# Antibody Fv binding to a Parcubacteria ribosomal subunit interface protein

The target is a ribosomal subunit interface protein from the Parcubacteria group, possibly a single domain of it. The site spans strands bearing both charged and hydrophobic side chains, along with adjoining loops and a helix end.

Target sequence: MFSHDIKFKATGIDLPQSIVNYIYDKIGSLKKFLQDLETKGGVDIDVEIGRTTRHHRKGLVYRAECNIVLPGKLLRAAHEDWDVRRCIDEIKKELQQEIKKYMSKIRPQDSNGQRKIRDLRGKL

Starting Fv: VH: QVQLVESGGGVAQPGRSLRLSCAASGFTFDDYFMHWVRQAPGKGLEWVAGIGRNNYYKYYTDSVKGRFTISRDNSRSTLYLDINSLRAEDTAVYYCARLGSSFSSYYLDLWGLGTLVTVSS VL: DIQVTQSPSSLSAFVGDRVTITCRASQGIDKNLNWYQQKPGRAPKLLISSASSLQRGVPSRFTASGSGTHFTLTISSLQPEDFATYYCQQGRTPISLAFGGGTKVDIK

A model of the two together, with the target as the first chain:
Amino acid sequence: MFSHDIKFKATGIDLPQSIVNYIYDKIGSLKKFLQDLETKGGVDIDVEIGRTTRHHRKGLVYRAECNIVLPGKLLRAAHEDWDVRRCIDEIKKELQQEIKKYMSKIRPQDSNGQRKIRDLRGKL
Amino acid sequence: QVQLVESGGGVAQPGRSLRLSCAASGFTFDDYFMHWVRQAPGKGLEWVAGIGRNNYYKYYTDSVKGRFTISRDNSRSTLYLDINSLRAEDTAVYYCARLGSSFSSYYLDLWGLGTLVTVSS
Amino acid sequence: DIQVTQSPSSLSAFVGDRVTITCRASQGIDKNLNWYQQKPGRAPKLLISSASSLQRGVPSRFTASGSGTHFTLTISSLQPEDFATYYCQQGRTPISLAFGGGTKVDIK
């Protein structure tokens, strides 16, 4: 088994299990875009959610952050919202875009794609 | 109790090799990135190497790349630093440290007492 | 690579004085800066994380602030046990760390 579980941390708050499940479902859906890396060495994904201390004047405001550690790159997204589910939705959206950008860098852009992929892997 | 204990330091001649070990206890070792930080006598802290939660992703400062190898054995809760082609400038106290985080700010929240490596010239 | 530079490199002050140490980052790092205390012959100890969050057991005379590229650590009333070297460290990523050069605080 690869060690590619999502590490989740709630800081200074308690979240209902339904929210925790939402986090794992939404962030877990990113793994399909990382499948080649998952089978080689795994991918470390870290999610943390807590209350922001800087904006208490509008009621409960949550901050969520997610980091994905890839070969030679850290992908990071953060969002603040009064709705935890919206925090996670925006983070997932942003990270999916960043994964797409990262994967296009390690793949060739012309018709000789297989040879260029081999060349890039050899340089890692 | 939560602790990191380094071992394997000592006096060595230039060109020789040395293995440093760091035994972790009191926490789930597999959950943490781990680092080595060194401090030459009378000098500041220098980050040397880091490793992810398994042996696939390893990171080094430029001055040790190609000579040092970081590794871990999660079944033994132990971190290693293999130092090859020792040089006088490698003389330092070597600290093992655990990477903690809060809201994507990364810091070394647990340190060992260090092990001294002296390279006699 | 994100470098941090620290000033002053050393200072001397009387017990009860207020001292301030500055750390500057080569590019913006939001609040991802940490402070450590190291007493002679001892391992470093995390003092403040995320620019301003005091670690458990750290006296309230220690305060810190900053964001972006400019950060400060202040000891409001220096005590004899505060004799130490202080380091800042950029904590932007888990895969590359950088320490400032250190500030040695001597009590006179």

All structures and binding outcomes here come from computation, not measurement. Binder residues carry H: for the heavy chain or L: for the light chain, and target residues have no prefix. Numbering is sequential along each chain. Each variant is built on and compared with the baseline, the best design up to that point.

## The heavy-chain loops across the site

The first variant combines Y to D at position H:57, F to M at H:103 and P to G at L:94. Its predicted affinity drops sharply. In the baseline, H:Y57 rests on P71, L:P94 on L74, and H:F103 among T11, E48, I49, G50, R63 and E65. The variant has no reliable pose, so lost packing is only a possible cause.

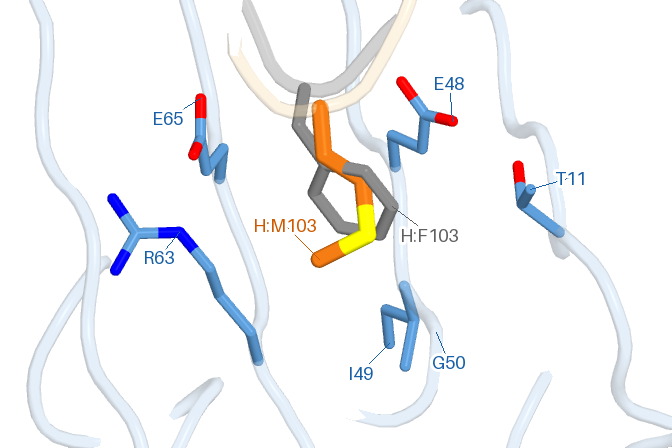
F to M at H:103, overlaid on the baseline pose near E48, R63 and E65, with the old side chain gray, the new one orange and target residues blue. In every panel, a dashed line is a polar contact in that particular model; only those that persist from model to model count as bonds in the text.

Y to R at position H:56 with S to W at H:104 is predicted to bind worse. H:R56 gives up packing on K40 but hydrogen bonds to the G41 backbone. H:S104 bonds to E65, N67 and R76, whereas tryptophan only grazes R63 and E65, suggesting that a bulky ring suits this polar spot poorly.

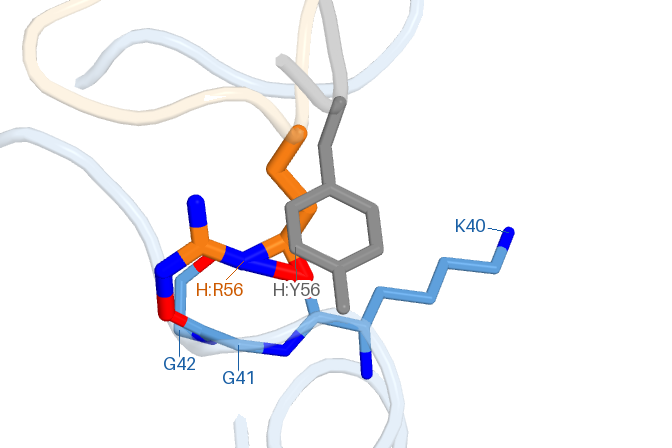
Y to R at H:56, beside K40, G41 and G42.

With R to K at position H:53 and F to Y at H:103, the Fv is expected to bind far worse. H:R53 normally forms salt bridges with D44 and D46. Lysine keeps the charge without arginine's broad bonding group, and tyrosine adds a hydroxyl to a packed ring. Either might matter, but the model cannot place this variant with confidence.

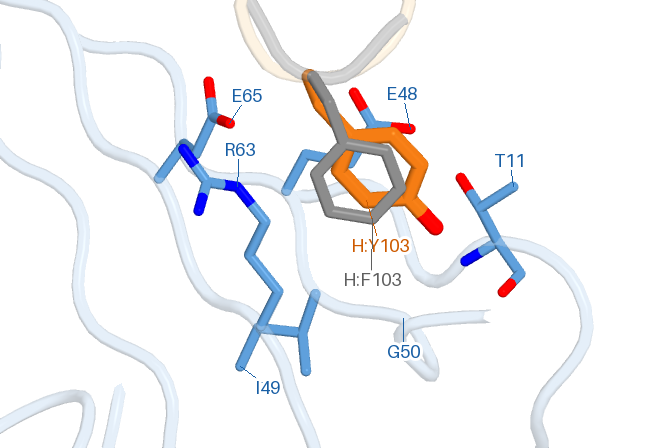
F to Y at H:103, overlaid on the baseline pose near E48, G50 and R63.

With Y to L at position H:57, the modelled complex seems more tightly bound, and this becomes the baseline. Tyrosine bonds to the G42 backbone and touches P71; leucine nestles against G42, D44, V69, L70 and P71. H:Y59 also gains a hydrogen bond to the L70 backbone. The smaller, branched side chain apparently fits this partly hydrophobic patch better.

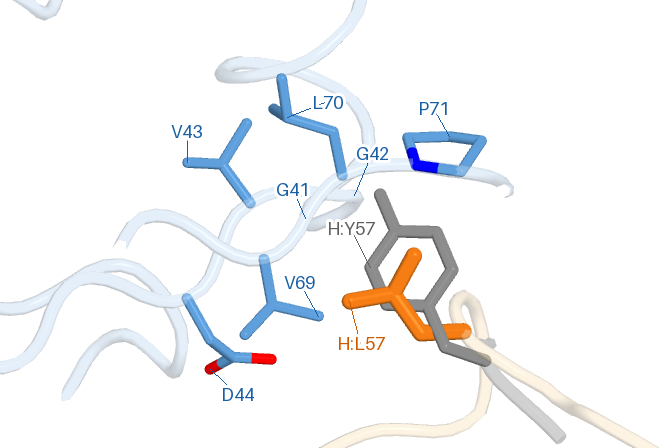
Y to L at H:57, among G42, D44, V69, L70 and P71.

Upon mutation of Y to W at position H:56 and F to Q at H:103, the complex is predicted to form much less readily. The original rings lie against K40 to G42 and the E48 patch, respectively. No dependable structure emerges to separate the effects of added bulk at one site and added polarity at the other.

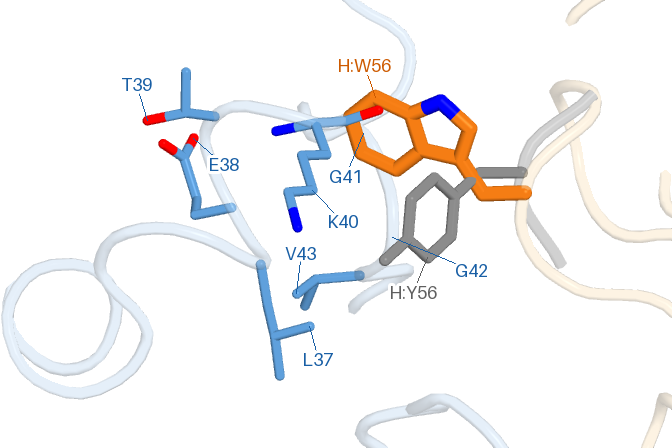
Y to W at H:56, overlaid on the baseline pose along L37 to V43.

## The charged strands and the helix end

D to E at position H:31 with S to D at H:104 lowers predicted affinity. The longer H:E31 loses the salt bridge to K7. H:D104 pairs with R63 but gives up serine's hydrogen bonds to E65 and N67, and the CDR-H2 contacts with L70 disappear. The new charge pair seems insufficient to cover these losses.

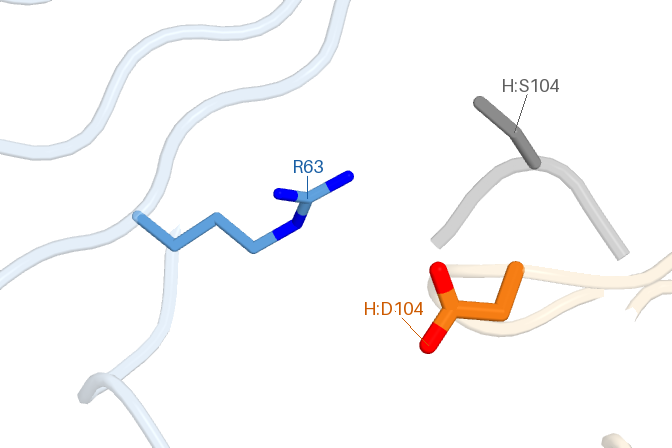
S to D at H:104 beside R63, with the baseline binder overlaid on the new pose.

R to G at position H:53 with S to N at H:104 is computed to bind far worse. Glycine cannot supply arginine's salt bridges to D44 and D46, and asparagine enlarges a residue bonded to E65 and N67. Both are plausible costs, though the pose is too uncertain to show either.

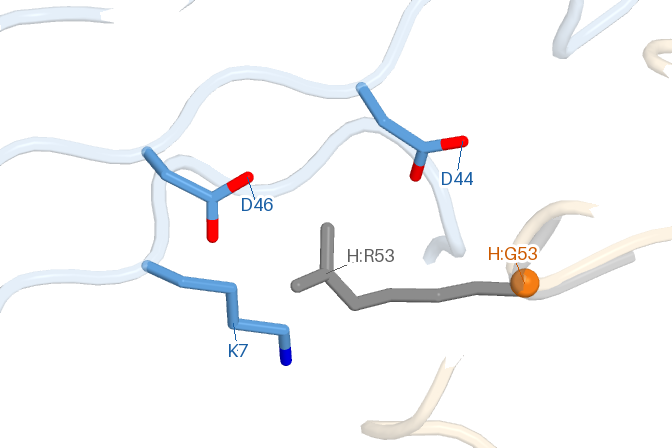
R to G at H:53, overlaid on the baseline pose near K7, D44 and D46.

With Y to K at position H:56 and S to G at H:104, the Fv is expected to bind better, and both mutations carry forward. Where tyrosine lies along K40 to G42, lysine hydrogen bonds to the backbone of E38 and T39. Exposed carbonyls at a helix end generally welcome a positive group. H:G104 bonds through its backbone to R76, as H:R53 now does to D44, while hydrogen bonds to E65, N67 and G41 are lost. Neither mutation can be credited alone.

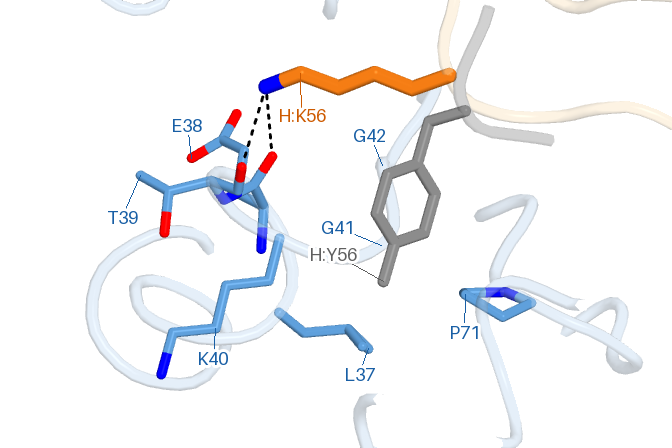
Y to K at H:56, beside E38, T39 and G42.

With L to Y at position H:57, G to S at H:104 and Y to F at H:106, the modelled complex seems much more loosely bound. Serine recovers its bonds to E65 and N67. However, H:Y57 trades leucine's broad packing for contact with P71 and a bond to the L37 backbone, and H:K56 releases E38. H:F106, like the tyrosine it replaces, only skims the target. A poorer CDR-H2 fit may contribute, as may the missing hydroxyl at H:106.

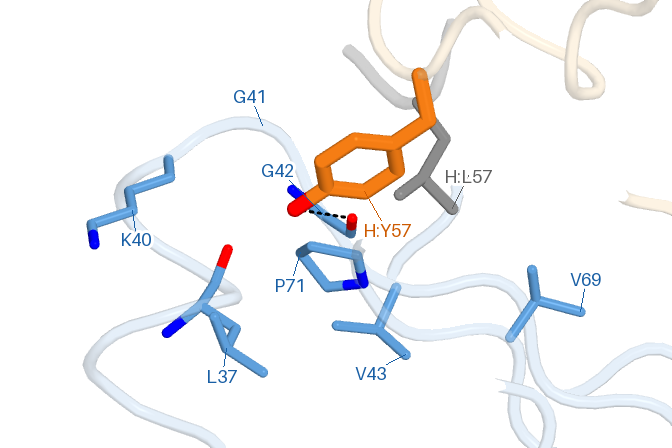
L to Y at H:57, near L37, G42, V69 and P71.

Upon mutation of K to H at position H:56 and F to N at H:103, the complex is predicted to form far less readily. No trustworthy pose results. Histidine may be too short to reach E38 and T39, and asparagine lacks the ring that lies against I49 and R63.

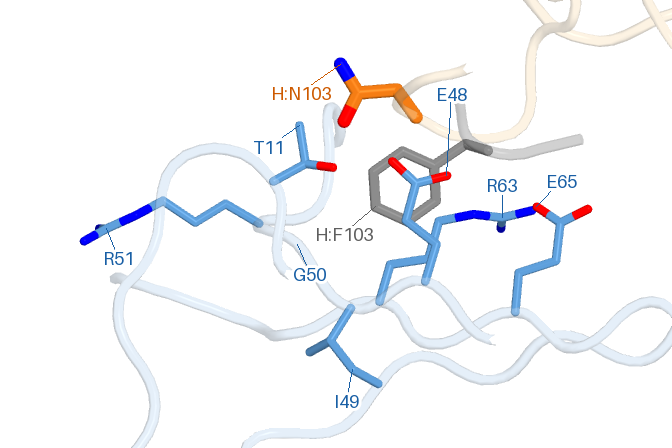
F to N at H:103, near T11, E48, I49 and R63.

## CDR-H3, CDR-H1 and the strand face

Y to R at position H:106 greatly reduces predicted affinity. Tyrosine only brushes D46, N67 and R76. Arginine packs against N67 but brings its positive charge close to R76, so repulsion is a likely contributor.

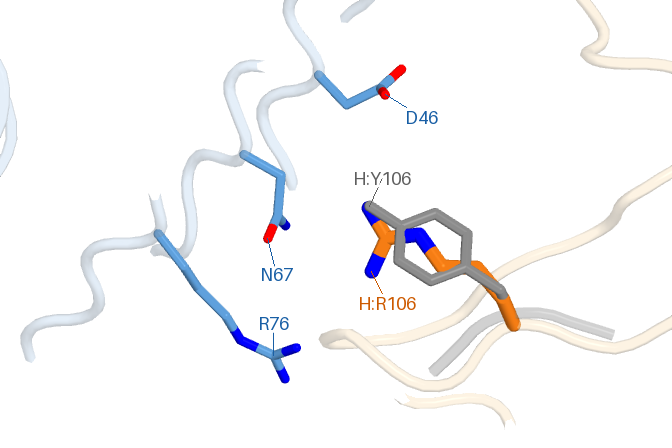
Y to R at H:106, beside D46, N67 and R76.

D to Y at position H:31 with K to S at H:56 is computed to bind far worse. H:Y31 still touches K7 but cannot form aspartate's salt bridge. The short H:S56 loses the bonds to E38 and T39 and scarcely reaches G41 and G42. Losing these polar anchors probably accounts for the drop.

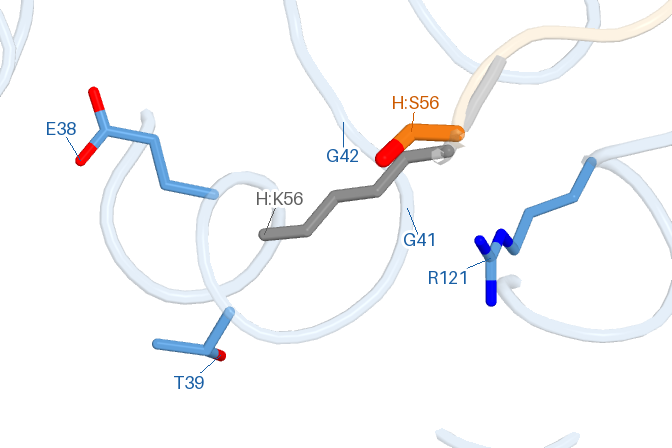
K to S at H:56, near E38, T39, G41 and G42.

With D to S at position H:30, S to L at H:101 and S to H at H:102, the Fv is expected to bind better, and all three enter the baseline. H:L101 keeps the backbone bond to K9 and adds packing on D46. H:H102 lies against T11 and hydrogen bonds to E48, which serine hardly reaches. Position H:30 makes no lasting contact in either form. Fuller coverage of the strands is a reasonable explanation, although the mutations are not tested separately.

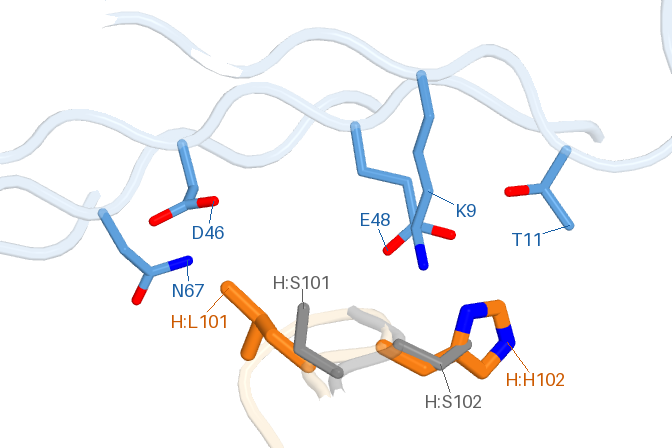
S to L at H:101 and S to H at H:102, near K9, T11, D46 and E48.

With Y to N at position H:106, the modelled complex seems far more loosely bound. Tyrosine makes only glancing contact with N67, V69, L74 and R76, yet the variant has no reliable pose. The contacts do not explain this; the ring may support the shape of CDR-H3.

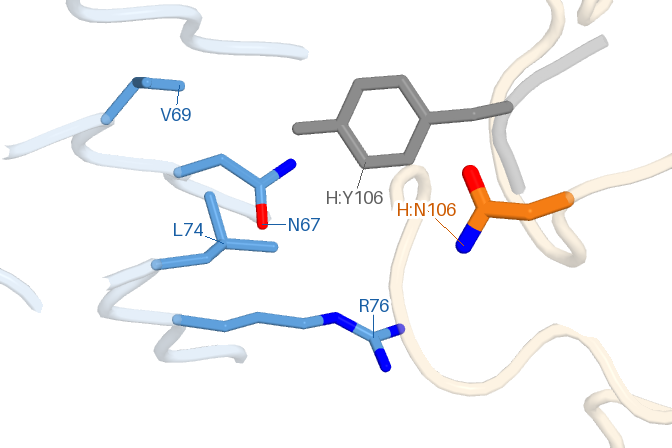
Y to N at H:106, near N67, V69, L74 and R76.

## The light-chain edge and the acidic strand

Upon mutation of T to N at position L:93, the complex is predicted to form about as readily, and the baseline stays unchanged. Asparagine sits more closely against L74, while H:K56 loses its bond to T39 and H:H102 its packing on E48. These shifts may cancel out.

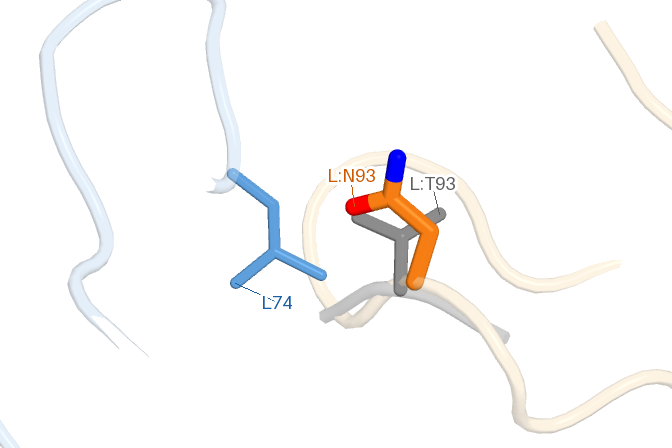
T to N at L:93, beside L74.

R to Q at position H:53 with F to R at H:103 sharply lowers predicted affinity. Glutamine removes the charge paired with D44 and D46, and arginine replaces the ring lying over E48 to G50. With no credible pose, their separate effects remain unknown.

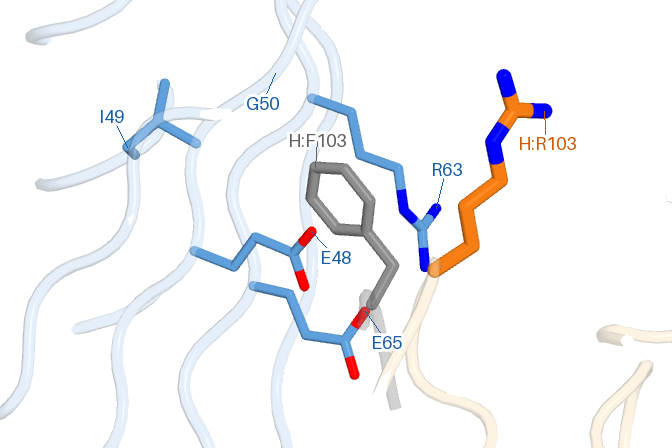
F to R at H:103, near E48, I49, G50, R63 and E65.

## The whole interface

The best design is predicted to bind far better than the starting Fv. Its new residues are H:S30, H:K56, H:L57, H:L101, H:H102 and H:G104.

Final Fv: VH: QVQLVESGGGVAQPGRSLRLSCAASGFTFSDYFMHWVRQAPGKGLEWVAGIGRNNKLKYYTDSVKGRFTISRDNSRSTLYLDINSLRAEDTAVYYCARLGLHFGSYYLDLWGLGTLVTVSS VL: DIQVTQSPSSLSAFVGDRVTITCRASQGIDKNLNWYQQKPGRAPKLLISSASSLQRGVPSRFTASGSGTHFTLTISSLQPEDFATYYCQQGRTPISLAFGGGTKVDIK

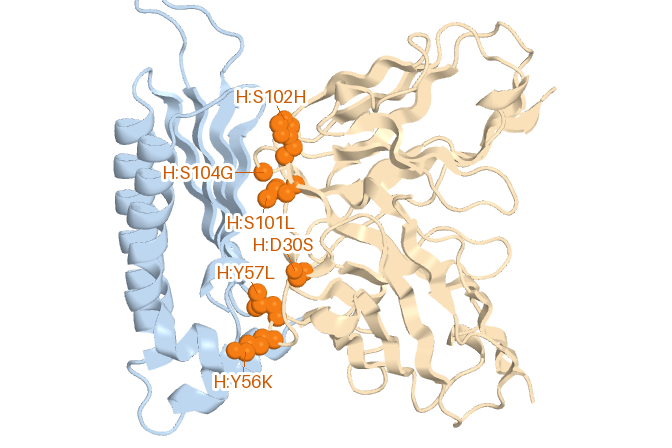
The final complex, with the target pale blue, the binder pale orange and side chains that differ from the start as orange spheres.

The predictions favor an interface carried mainly by CDR-H2 and CDR-H3. Leucine at H:57, against V69 to P71, is the only gain traced to a single mutation. In combination with other changes, they also favor lysine at H:56 reaching the helix end, leucine and histidine at H:101 and H:102 covering the strands, and glycine at H:104.

They favor keeping arginine at H:53 opposite D44 and D46, and phenylalanine at H:103. Every variant replacing either lacks a reliable pose, although each carries other mutations too. Tyrosine at H:106 is preferred despite its light contact, as is aspartate at H:31 on weaker evidence, while L:93 tolerates asparagine. The changes to avoid, by these predictions, are side chains larger than serine at H:104, a short residue at H:56, and a positive or small polar replacement at H:106.